# Editing a nanobody against a tail assembly chaperone

The target is a bacterial tail assembly chaperone, or possibly one domain of it. The site spans two helical stretches and the loop between them, where hydrophobic side chains lie among charged ones.

Target sequence: MGITIKPSDLKYKYPKGVVSRDVPKFSGKPDRAPFDRDDLYEILPMLAKVMDELGRDDGSTLHLIEDLMNRDLPRSIVAREEVFDFLVGCTREIIEEQ

Starting nanobody: EVQLVESGGGLVQPGGSLRLSCAASGFKGKGLFMSWVRQAPGKGLEWIGRIVLGFGTDYNPSLESLVTISRDNSKNTLYLQMNSLRAEDTATYYCARALLGGLYDDPIKALDVWGQGTTVTVSS

Computed backbone of the complex, before any changes:
């Protein structure tokens, strides 16, 4: 099904959002709602979904996705589904290039 | 071996337009992050922008109104369209690739494969 990612697994530290509950902001398929890059509970389900789509569960792939999100994700890519597509597509291509 | 070869440079009058090409070969994949960079005579490198395969472009804000980056994936060719050219656009233009980008750090430092450059001279 899906992998479980805990905050301690992450390379970066992210703030909690304004509505701070210790639950993911979304489950299942990423939708068209705006992705909050500064909300741990939006980031965790996104990373889990990207890892699942890639069929990966290793820390180095997780940290590569985090690097892409923090260092390369254009600010014009806002919707959760677009962020998901970017992270999956770019990570897959980087792995292939290596 | 990975190679990038620029072409299309030359002499152009002020106000004119020019389209540069970059032929890419030897990539294991298709080259995810491709950039254009220029260097005017006696100046440092200036990042023009990049295209991310399948996703879009990011530009140097100071050049955004003058340039358009595009890519033909069937030919594995990167393009730089330049319009309303001025004397200060005289430079050697390079295409380059990053394996992992650096959009928010130093996009020039992230570039690991460079072409030899093509020279554009804007002069009346």
């Amino acid at each position: 099904m899906g992998i479980t990612i805990k905050p301690s697994d992450l390379k970066y530290k992210y703030p909690k959002g304004v509505v701070s509950r210790d639950v993911p902001k979304f489950s299942g398929k990423p939708d068209r709602a705006p992705f909050d890059r500064d909300d741990l509970y939006e980031i965790l389900p996104m990373l889990a979904k990207v890892m699942d789509e890639l069929g990966r569960d290793d820390g180095s792939t997780l940290h590569l996705i985090e690097d892409l999100m923090n260092r390369d994700l254009p600010r014009s890519i806002v919707a959760r589904e677009e962020v998901f597509d970017f992270l999956v597509g770019c990570t897959r291509e980087i792995i292939e290039e290596q | 071996e990975v190679q990038l070869v620029e072409s299309g440079g030359g002499l152009v009058q002020p106000g004119g337009s020019l389209r540069l090409s970059c032929a890419a070969s030897g990539f294991k994949g298709k080259g995810l992050f491709m950039s254009w960079v220029r260097q005017a005579p006696g100046k440092g490198l200036e990042w023009i922008g990049r295209i991310v395969l399948g996703f879009g472009t990011d530009y140097n804000p100071s050049l955004e109104s003058l340039v358009t980056i595009s890519r033909d994936n069937s030919k594995n060719t990167l393009y730089l369209q330049m319009n309303s050219l001025r004397a200060e656009d005289t430079a050697t233009y390079y295409c380059a690739r990053a394996l992992l980008g650096g959009l928010y750090d130093d996009p020039i430092k992230a570039l690991d494969v460079w072409g030899q450059g093509t020279t554009v001279t804007v002069s009346s």

The structures and binding outcomes here all come from a prediction model, and none has been measured in an experiment. Residues are numbered sequentially along each chain, without an antibody numbering scheme.

At the start, the binder's CDR1 loop reaches from target L68 and D72 to E93 and E97. CDR2 meets target D72, P74 and the helix around F86, while CDR3 runs along target R71 to R75. Each variant is made from, and compared with, the best design so far: the incumbent.

## G102Y+Y104W

G102Y+Y104W is expected to hurt binding. In the incumbent's CDR3, the G102 backbone hydrogen-bonds to target D72, and Y104 bonds to the target backbone at R71, L73 and R75. The variant cannot be placed reliably. Added bulk may disturb this close fit, though either edit could be responsible.

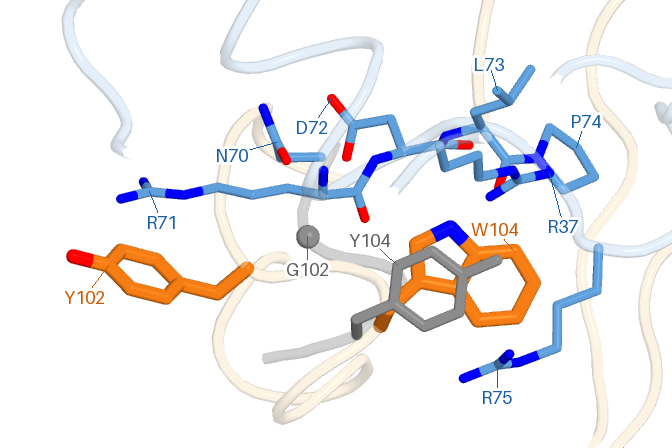
G102Y+Y104W near target R71, D72, L73 and R75, with old side chains gray, new ones orange and target residues blue. Here and below, any dashes link polar atoms that lie close in one sampled model; the text counts only contacts that most of the models share.

## F33W+L103Y

Together, F33W+L103Y are predicted to hurt. Binder F33, in CDR1, rests against target L68 and D72, while L103, in CDR3, lies against target D72 and P74. Both replacements are larger and may crowd these surfaces, but the model finds no dependable arrangement in which to check.

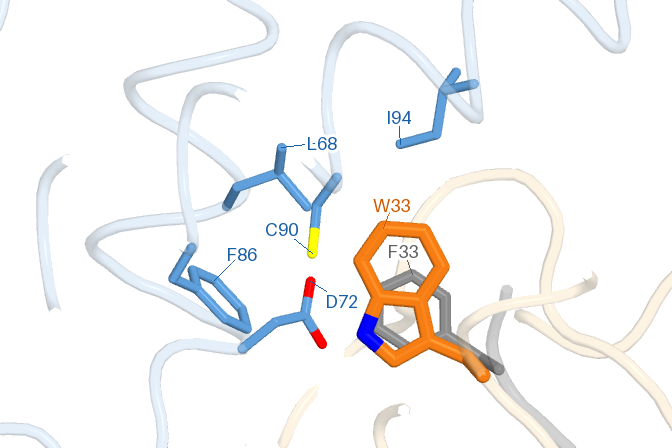
F33W beside target L68, D72, F86 and I94.

## D58T

The CDR2 edit D58T is expected to hurt. The binder's aspartate touches target P74, and with threonine the docking becomes uncertain. The edit removes a charge and adds a branch near the backbone, but that contact with proline does not explain the result.

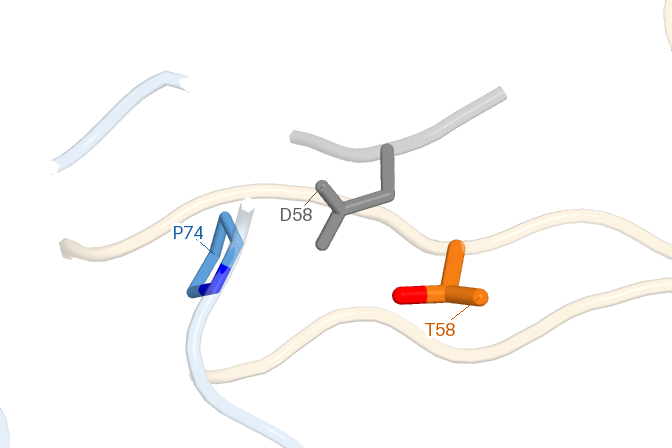
D58T next to target P74.

## G29S

G29S should make little difference to predicted binding. Binder G29, in CDR1, only grazes target E93 and E97. Serine hydrogen-bonds to target E97 through both side chain and backbone, and the backbone of binder K28 joins in. These extra bonds bring no clear gain, so the incumbent stays.

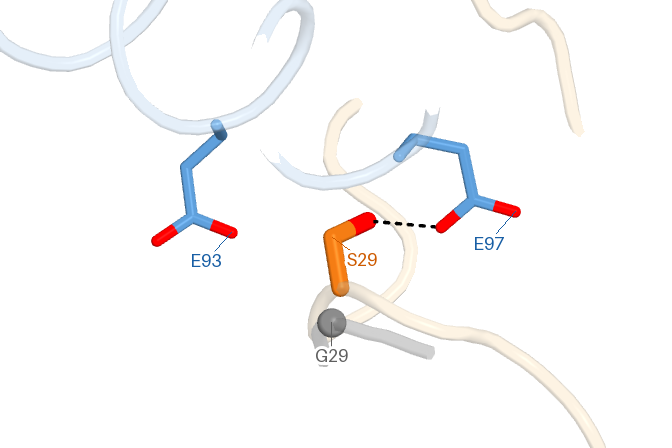
G29S with target E93 and E97.

## K28H+L32S

K28H+L32S, both in CDR1, is expected to hurt badly. Binder K28 leans on target E97, and L32 covers target C90, E93 and I94. No trustworthy complex emerges for the variant. Trading leucine for a small polar residue plausibly gives up hydrophobic packing, although the histidine may contribute too.

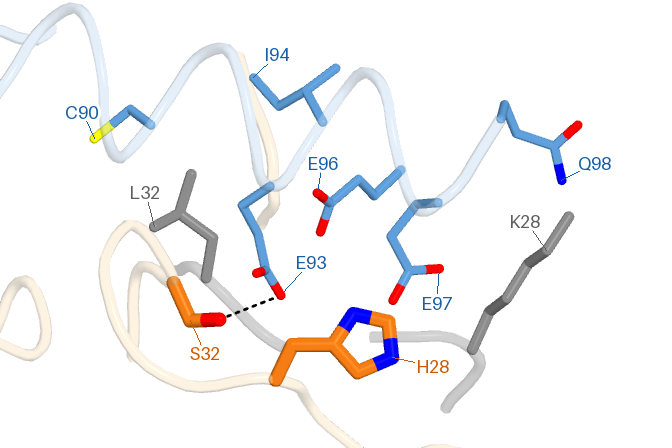
K28H+L32S near target C90, E93, I94 and E97.

## F55I+R97Y

The prediction for F55I+R97Y is that it hurts. Binder F55, in CDR2, lies across target D85, F86, G89 and C90, and binder R97, in CDR3, forms a salt bridge with target E97. With that ring and that charge both replaced, the binding mode is unresolved, and the two effects cannot be separated.

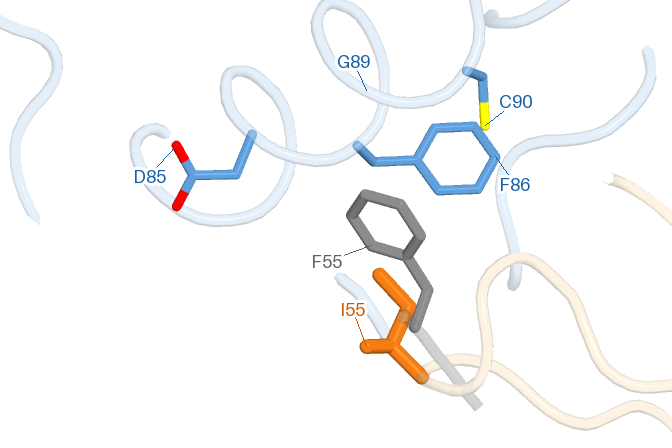
F55I against target D85, F86, G89 and C90.

## L53Y

The CDR2 edit L53Y is expected to help. Leucine scarcely reaches target E93, whereas tyrosine settles against it, and the backbone of binder G31 gains a hydrogen bond to target E97. A longer, polar-tipped aromatic may suit this charged edge of the helix. L53Y is carried forward in the new incumbent.

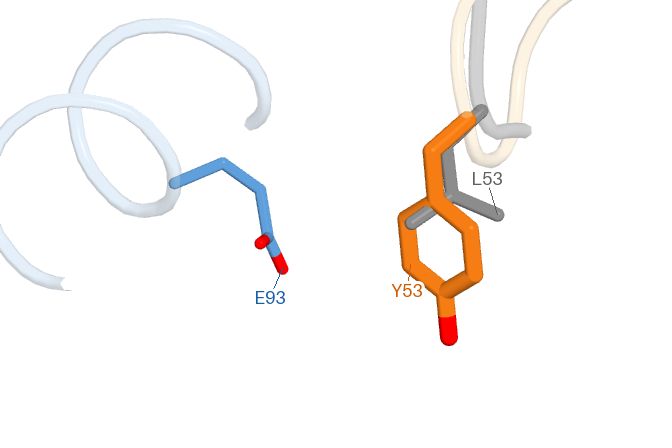
L53Y beside target E93.

## F55Y

Adding a hydroxyl with F55Y is predicted to hurt. The binder's ring still contacts target D85, F86 and C90 and now hydrogen-bonds to the D85 backbone, but it loses contact with target G89. Glycine leaves a shallow spot on a helix, and the hydroxyl may shift the ring away from it.

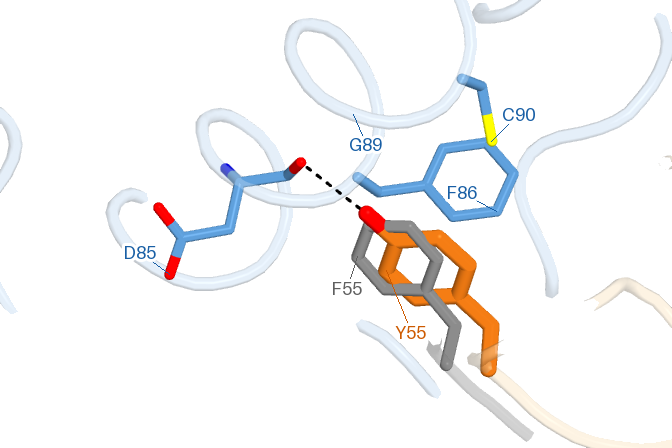
F55Y with target D85, F86, G89 and C90.

## F55L

F55L is also expected to hurt. Leucine keeps the binder position hydrophobic, yet the packing across target D85, F86, G89 and C90 gives way to an uncertain placement. Alongside the tyrosine result, this suggests that the patch prefers a flat, wholly nonpolar ring.

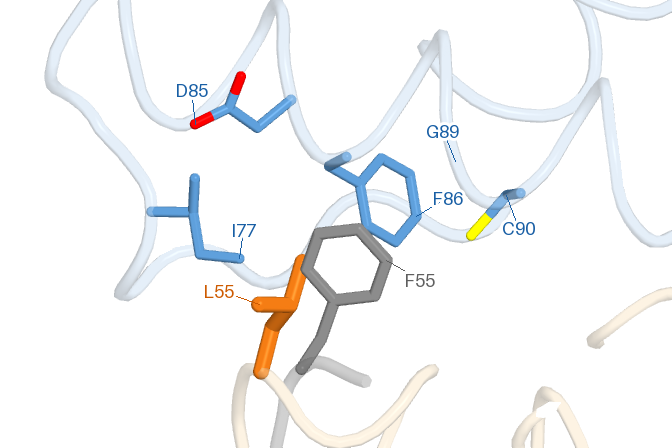
F55L among target I77, D85, F86, G89 and C90.

## V52G+R97S

V52G+R97S is predicted to hurt severely. Binder V52, in CDR2, only brushes target F86 and C90, while binder R97 pairs with target E97. The variant has no well-defined position on the target. Shrinking both side chains may remove support from the loops, but neither edit is tested alone.

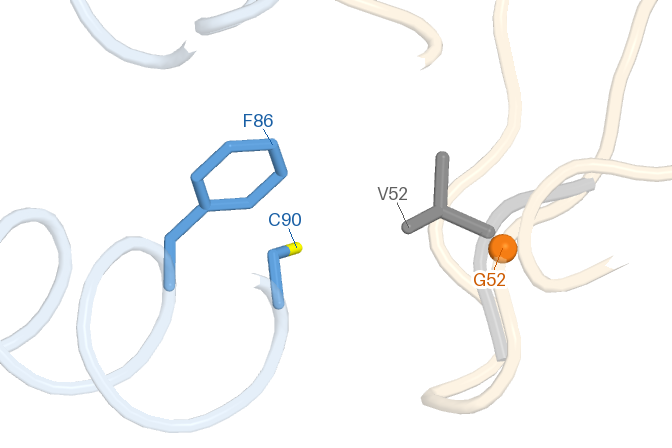
V52G near target F86 and C90, with the variant laid onto the earlier design's pose.

## L100M+G101R

In CDR3, L100M+G101R is expected to hurt a great deal. The incumbent's L100 sits against target L64, D67 and L68, and its G101 backbone bonds to target D72. An arginine may be hard to fit where glycine approaches so closely, though without a reliable complex the methionine cannot be ruled out.

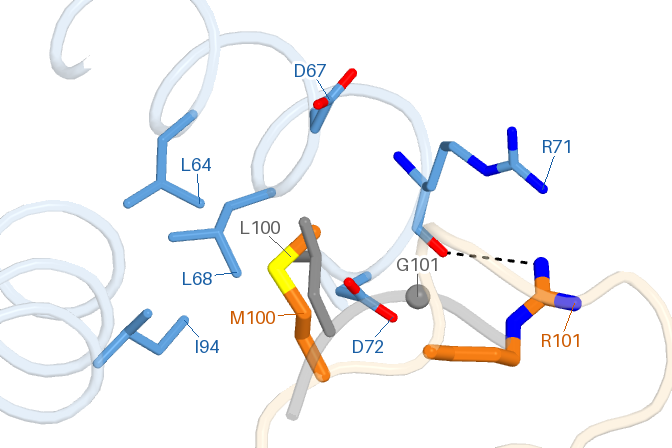
L100M+G101R near target L64, D67, L68, R71 and D72.

## R97M

On its own, R97M is predicted to hurt sharply. Methionine cannot keep the binder's salt bridge to target E97, and the model no longer settles on a docking. The lost charge is one possible cause; another is that methionine supports the base of CDR3 poorly.

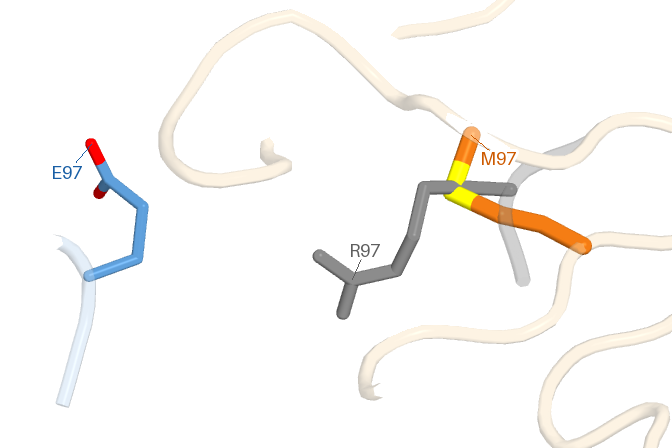
R97M opposite target E97.

## F33I

F33I is expected to hurt substantially. The binder's phenylalanine contacts target L68 and D72, and isoleucine leaves no convincing bound arrangement. A shorter, branched side chain probably cannot fill the space that the ring occupies, however hydrophobic it is.

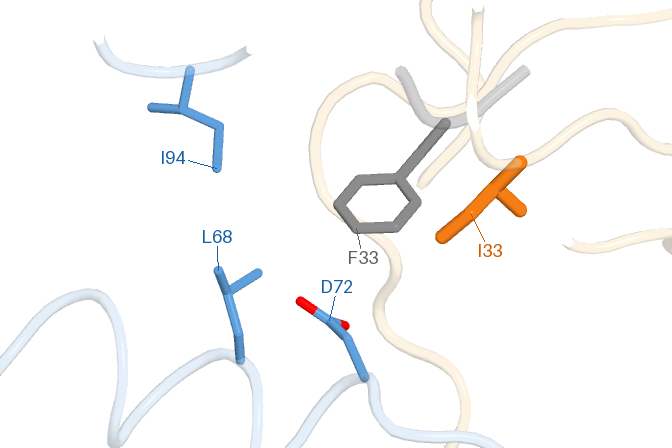
F33I beside target L68, D72 and I94.

## K28N+L100R

The pair K28N+L100R is predicted to hurt. Binder K28 touches target E97, but asparagine finds no lasting partner. Binder R100 retains target L64 while giving up D67 and L68, perhaps because a charged group suits this leucine-rich patch poorly. Binder G31 also loses its bond to target E97, and binder Y53 and L103 stop packing against target E93 and D72, respectively. Either edit could drive these losses.

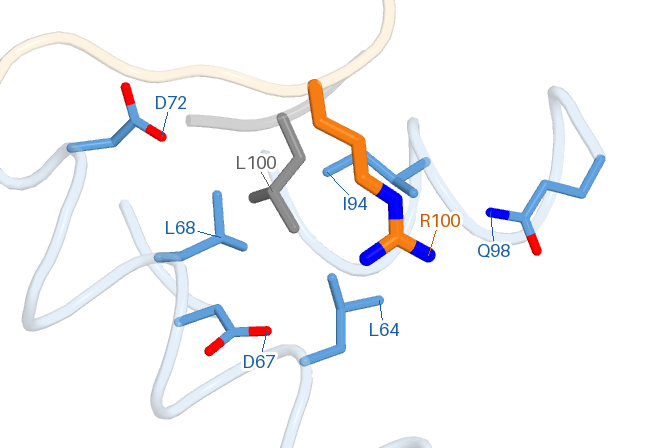
L100R near target L64, D67 and L68.

## G102Y

Taken alone, G102Y is expected to hurt. In this incumbent, binder G102 makes only glancing contact with target R71 and D72. Tyrosine lies against R71 and hydrogen-bonds to it, while its backbone bonds to D72. The contacts look richer, so they do not account for the outcome.

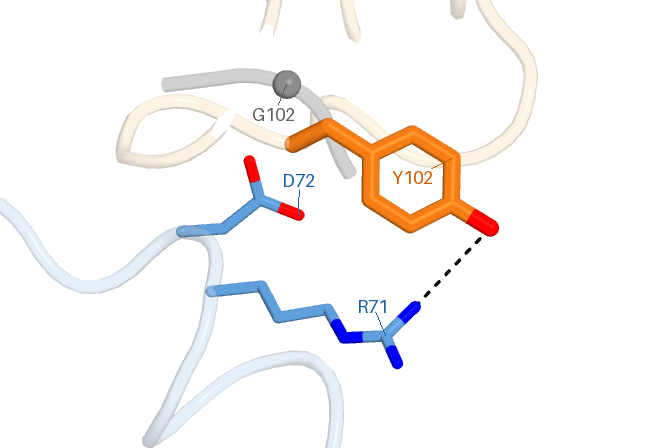
G102Y with target R71 and D72.

## R97Y+G102E

R97Y+G102E is expected to help greatly, and both edits join L53Y in the new incumbent. Where glycine hardly touched, binder E102 packs against target R71, forms a salt bridge with it, and bonds through its backbone to target D72. Binder L100 and the G101 backbone also engage target R71.

Meanwhile, binder Y97 only skims target E97, so the old salt bridge there is gone. Binder D105 loses its bridge to target R71, Y53 its packing on target E93, and L103 its packing on target D72. A closer grip on R71 plausibly outweighs these losses, though the credit belongs to the pair. Arginine at binder position 97 is evidently dispensable in this setting.

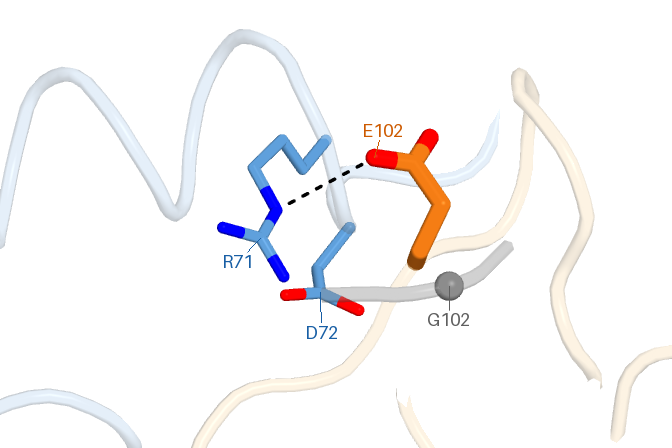
G102E with target R71 and D72.

## G29R

G29R is expected to leave binding about the same. The binder's arginine keeps the backbone bond to target E97, lies against E96 and E97, and forms salt bridges with target E93 and E96. Binder Y53 regains target E93, but binder K30 loses its hold on that residue. Gains and losses may cancel, and the edit is not kept.

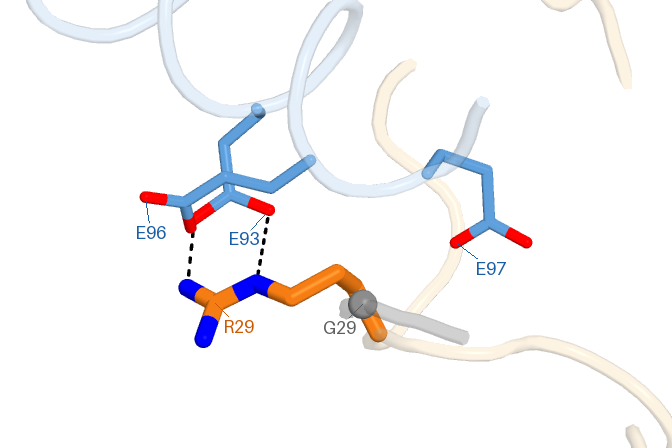
G29R near target E93, E96 and E97.

## F55Y+E102G

Combining F55Y+E102G is predicted to hurt heavily. Binder Y55 again trades contact with target G89 for a bond to the D85 backbone. Glycine at binder position 102 keeps the backbone bond to target D72 but drops the bridge to R71. Binder L100 and G101 also release R71, and L103 leaves target P74, although L103 and Y104 recover contacts around target R71 and D72.

The penalty exceeds that of F55Y alone in the earlier incumbent, which suggests, without isolating it, that the glutamate matters.

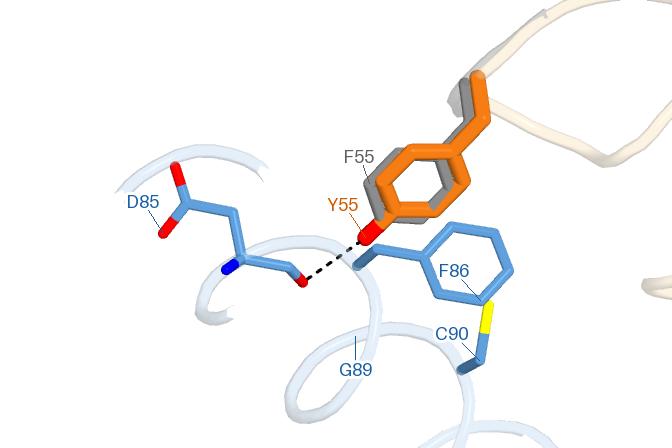
F55Y against target D85, F86, G89 and C90.

## F33L+Y104M

F33L+Y104M is expected to hurt markedly. Binder F33 covers target L68 and D72, while Y104 lies along target R71, L73 and R75 and bonds to the backbone of the latter two. The variant's placement is unreliable. Losing both rings and the tyrosine hydroxyl probably costs shape fit and hydrogen bonding, in unknown shares.

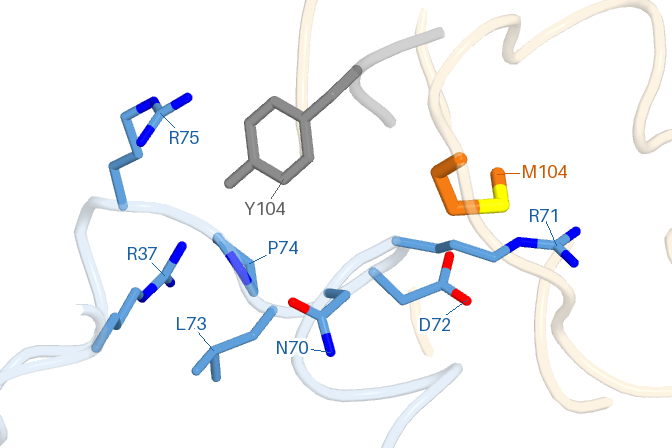
Y104M near target R71, L73 and R75, with the variant laid onto the earlier design's pose.

## The final design: L53Y+R97Y+G102E

The best design overall carries L53Y+R97Y+G102E. It is predicted to bind far better than the starting nanobody, and its interface is modelled with confidence.

Final sequence: EVQLVESGGGLVQPGGSLRLSCAASGFKGKGLFMSWVRQAPGKGLEWIGRIVYGFGTDYNPSLESLVTISRDNSKNTLYLQMNSLRAEDTATYYCAYALLGELYDDPIKALDVWGQGTTVTVSS

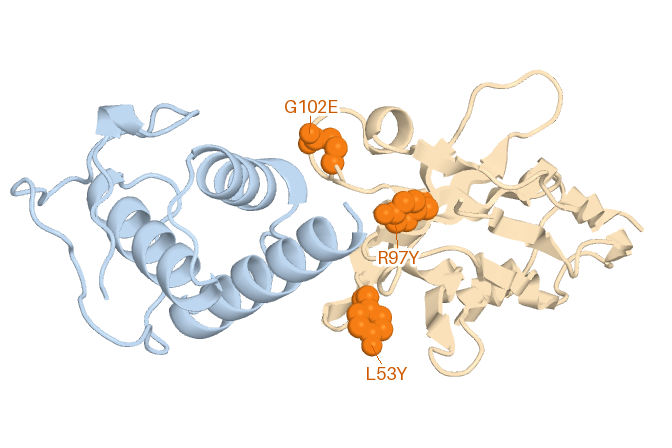
The whole final complex, with the target pale blue, the binder pale orange and the side chains changed by L53Y+R97Y+G102E as orange spheres.

## What this target wants from a binder

The predictions favor a CDR3 that wraps target R71. Binder E102 supplies the opposite charge, G101 and L103 offer backbone hydrogen bonds, and Y104 extends along the adjoining target loop. Next door, binder R50 pairs with target D72, though no variant tests it.

They also favor closely fitted hydrophobic side chains: phenylalanine at binder position 33 against target L68, and at 55 over target F86, G89 and C90. Binder L32, on target C90 and I94, and L100, on target L64 and L68, appear worth keeping, although each is only edited in a pair. Tyrosine at binder position 53 is expected to help when introduced, even though its contact later fades. Tyrosine at 97 is favored only alongside E102.

The changes to avoid, by these predictions, are aliphatic replacements for binder F33 or F55, a hydroxyl on F55, tyrosine at 102 and methionine at 97. Extra polar contacts from binder position 29 to the target's E93, E96 and E97 bring no clear computed gain.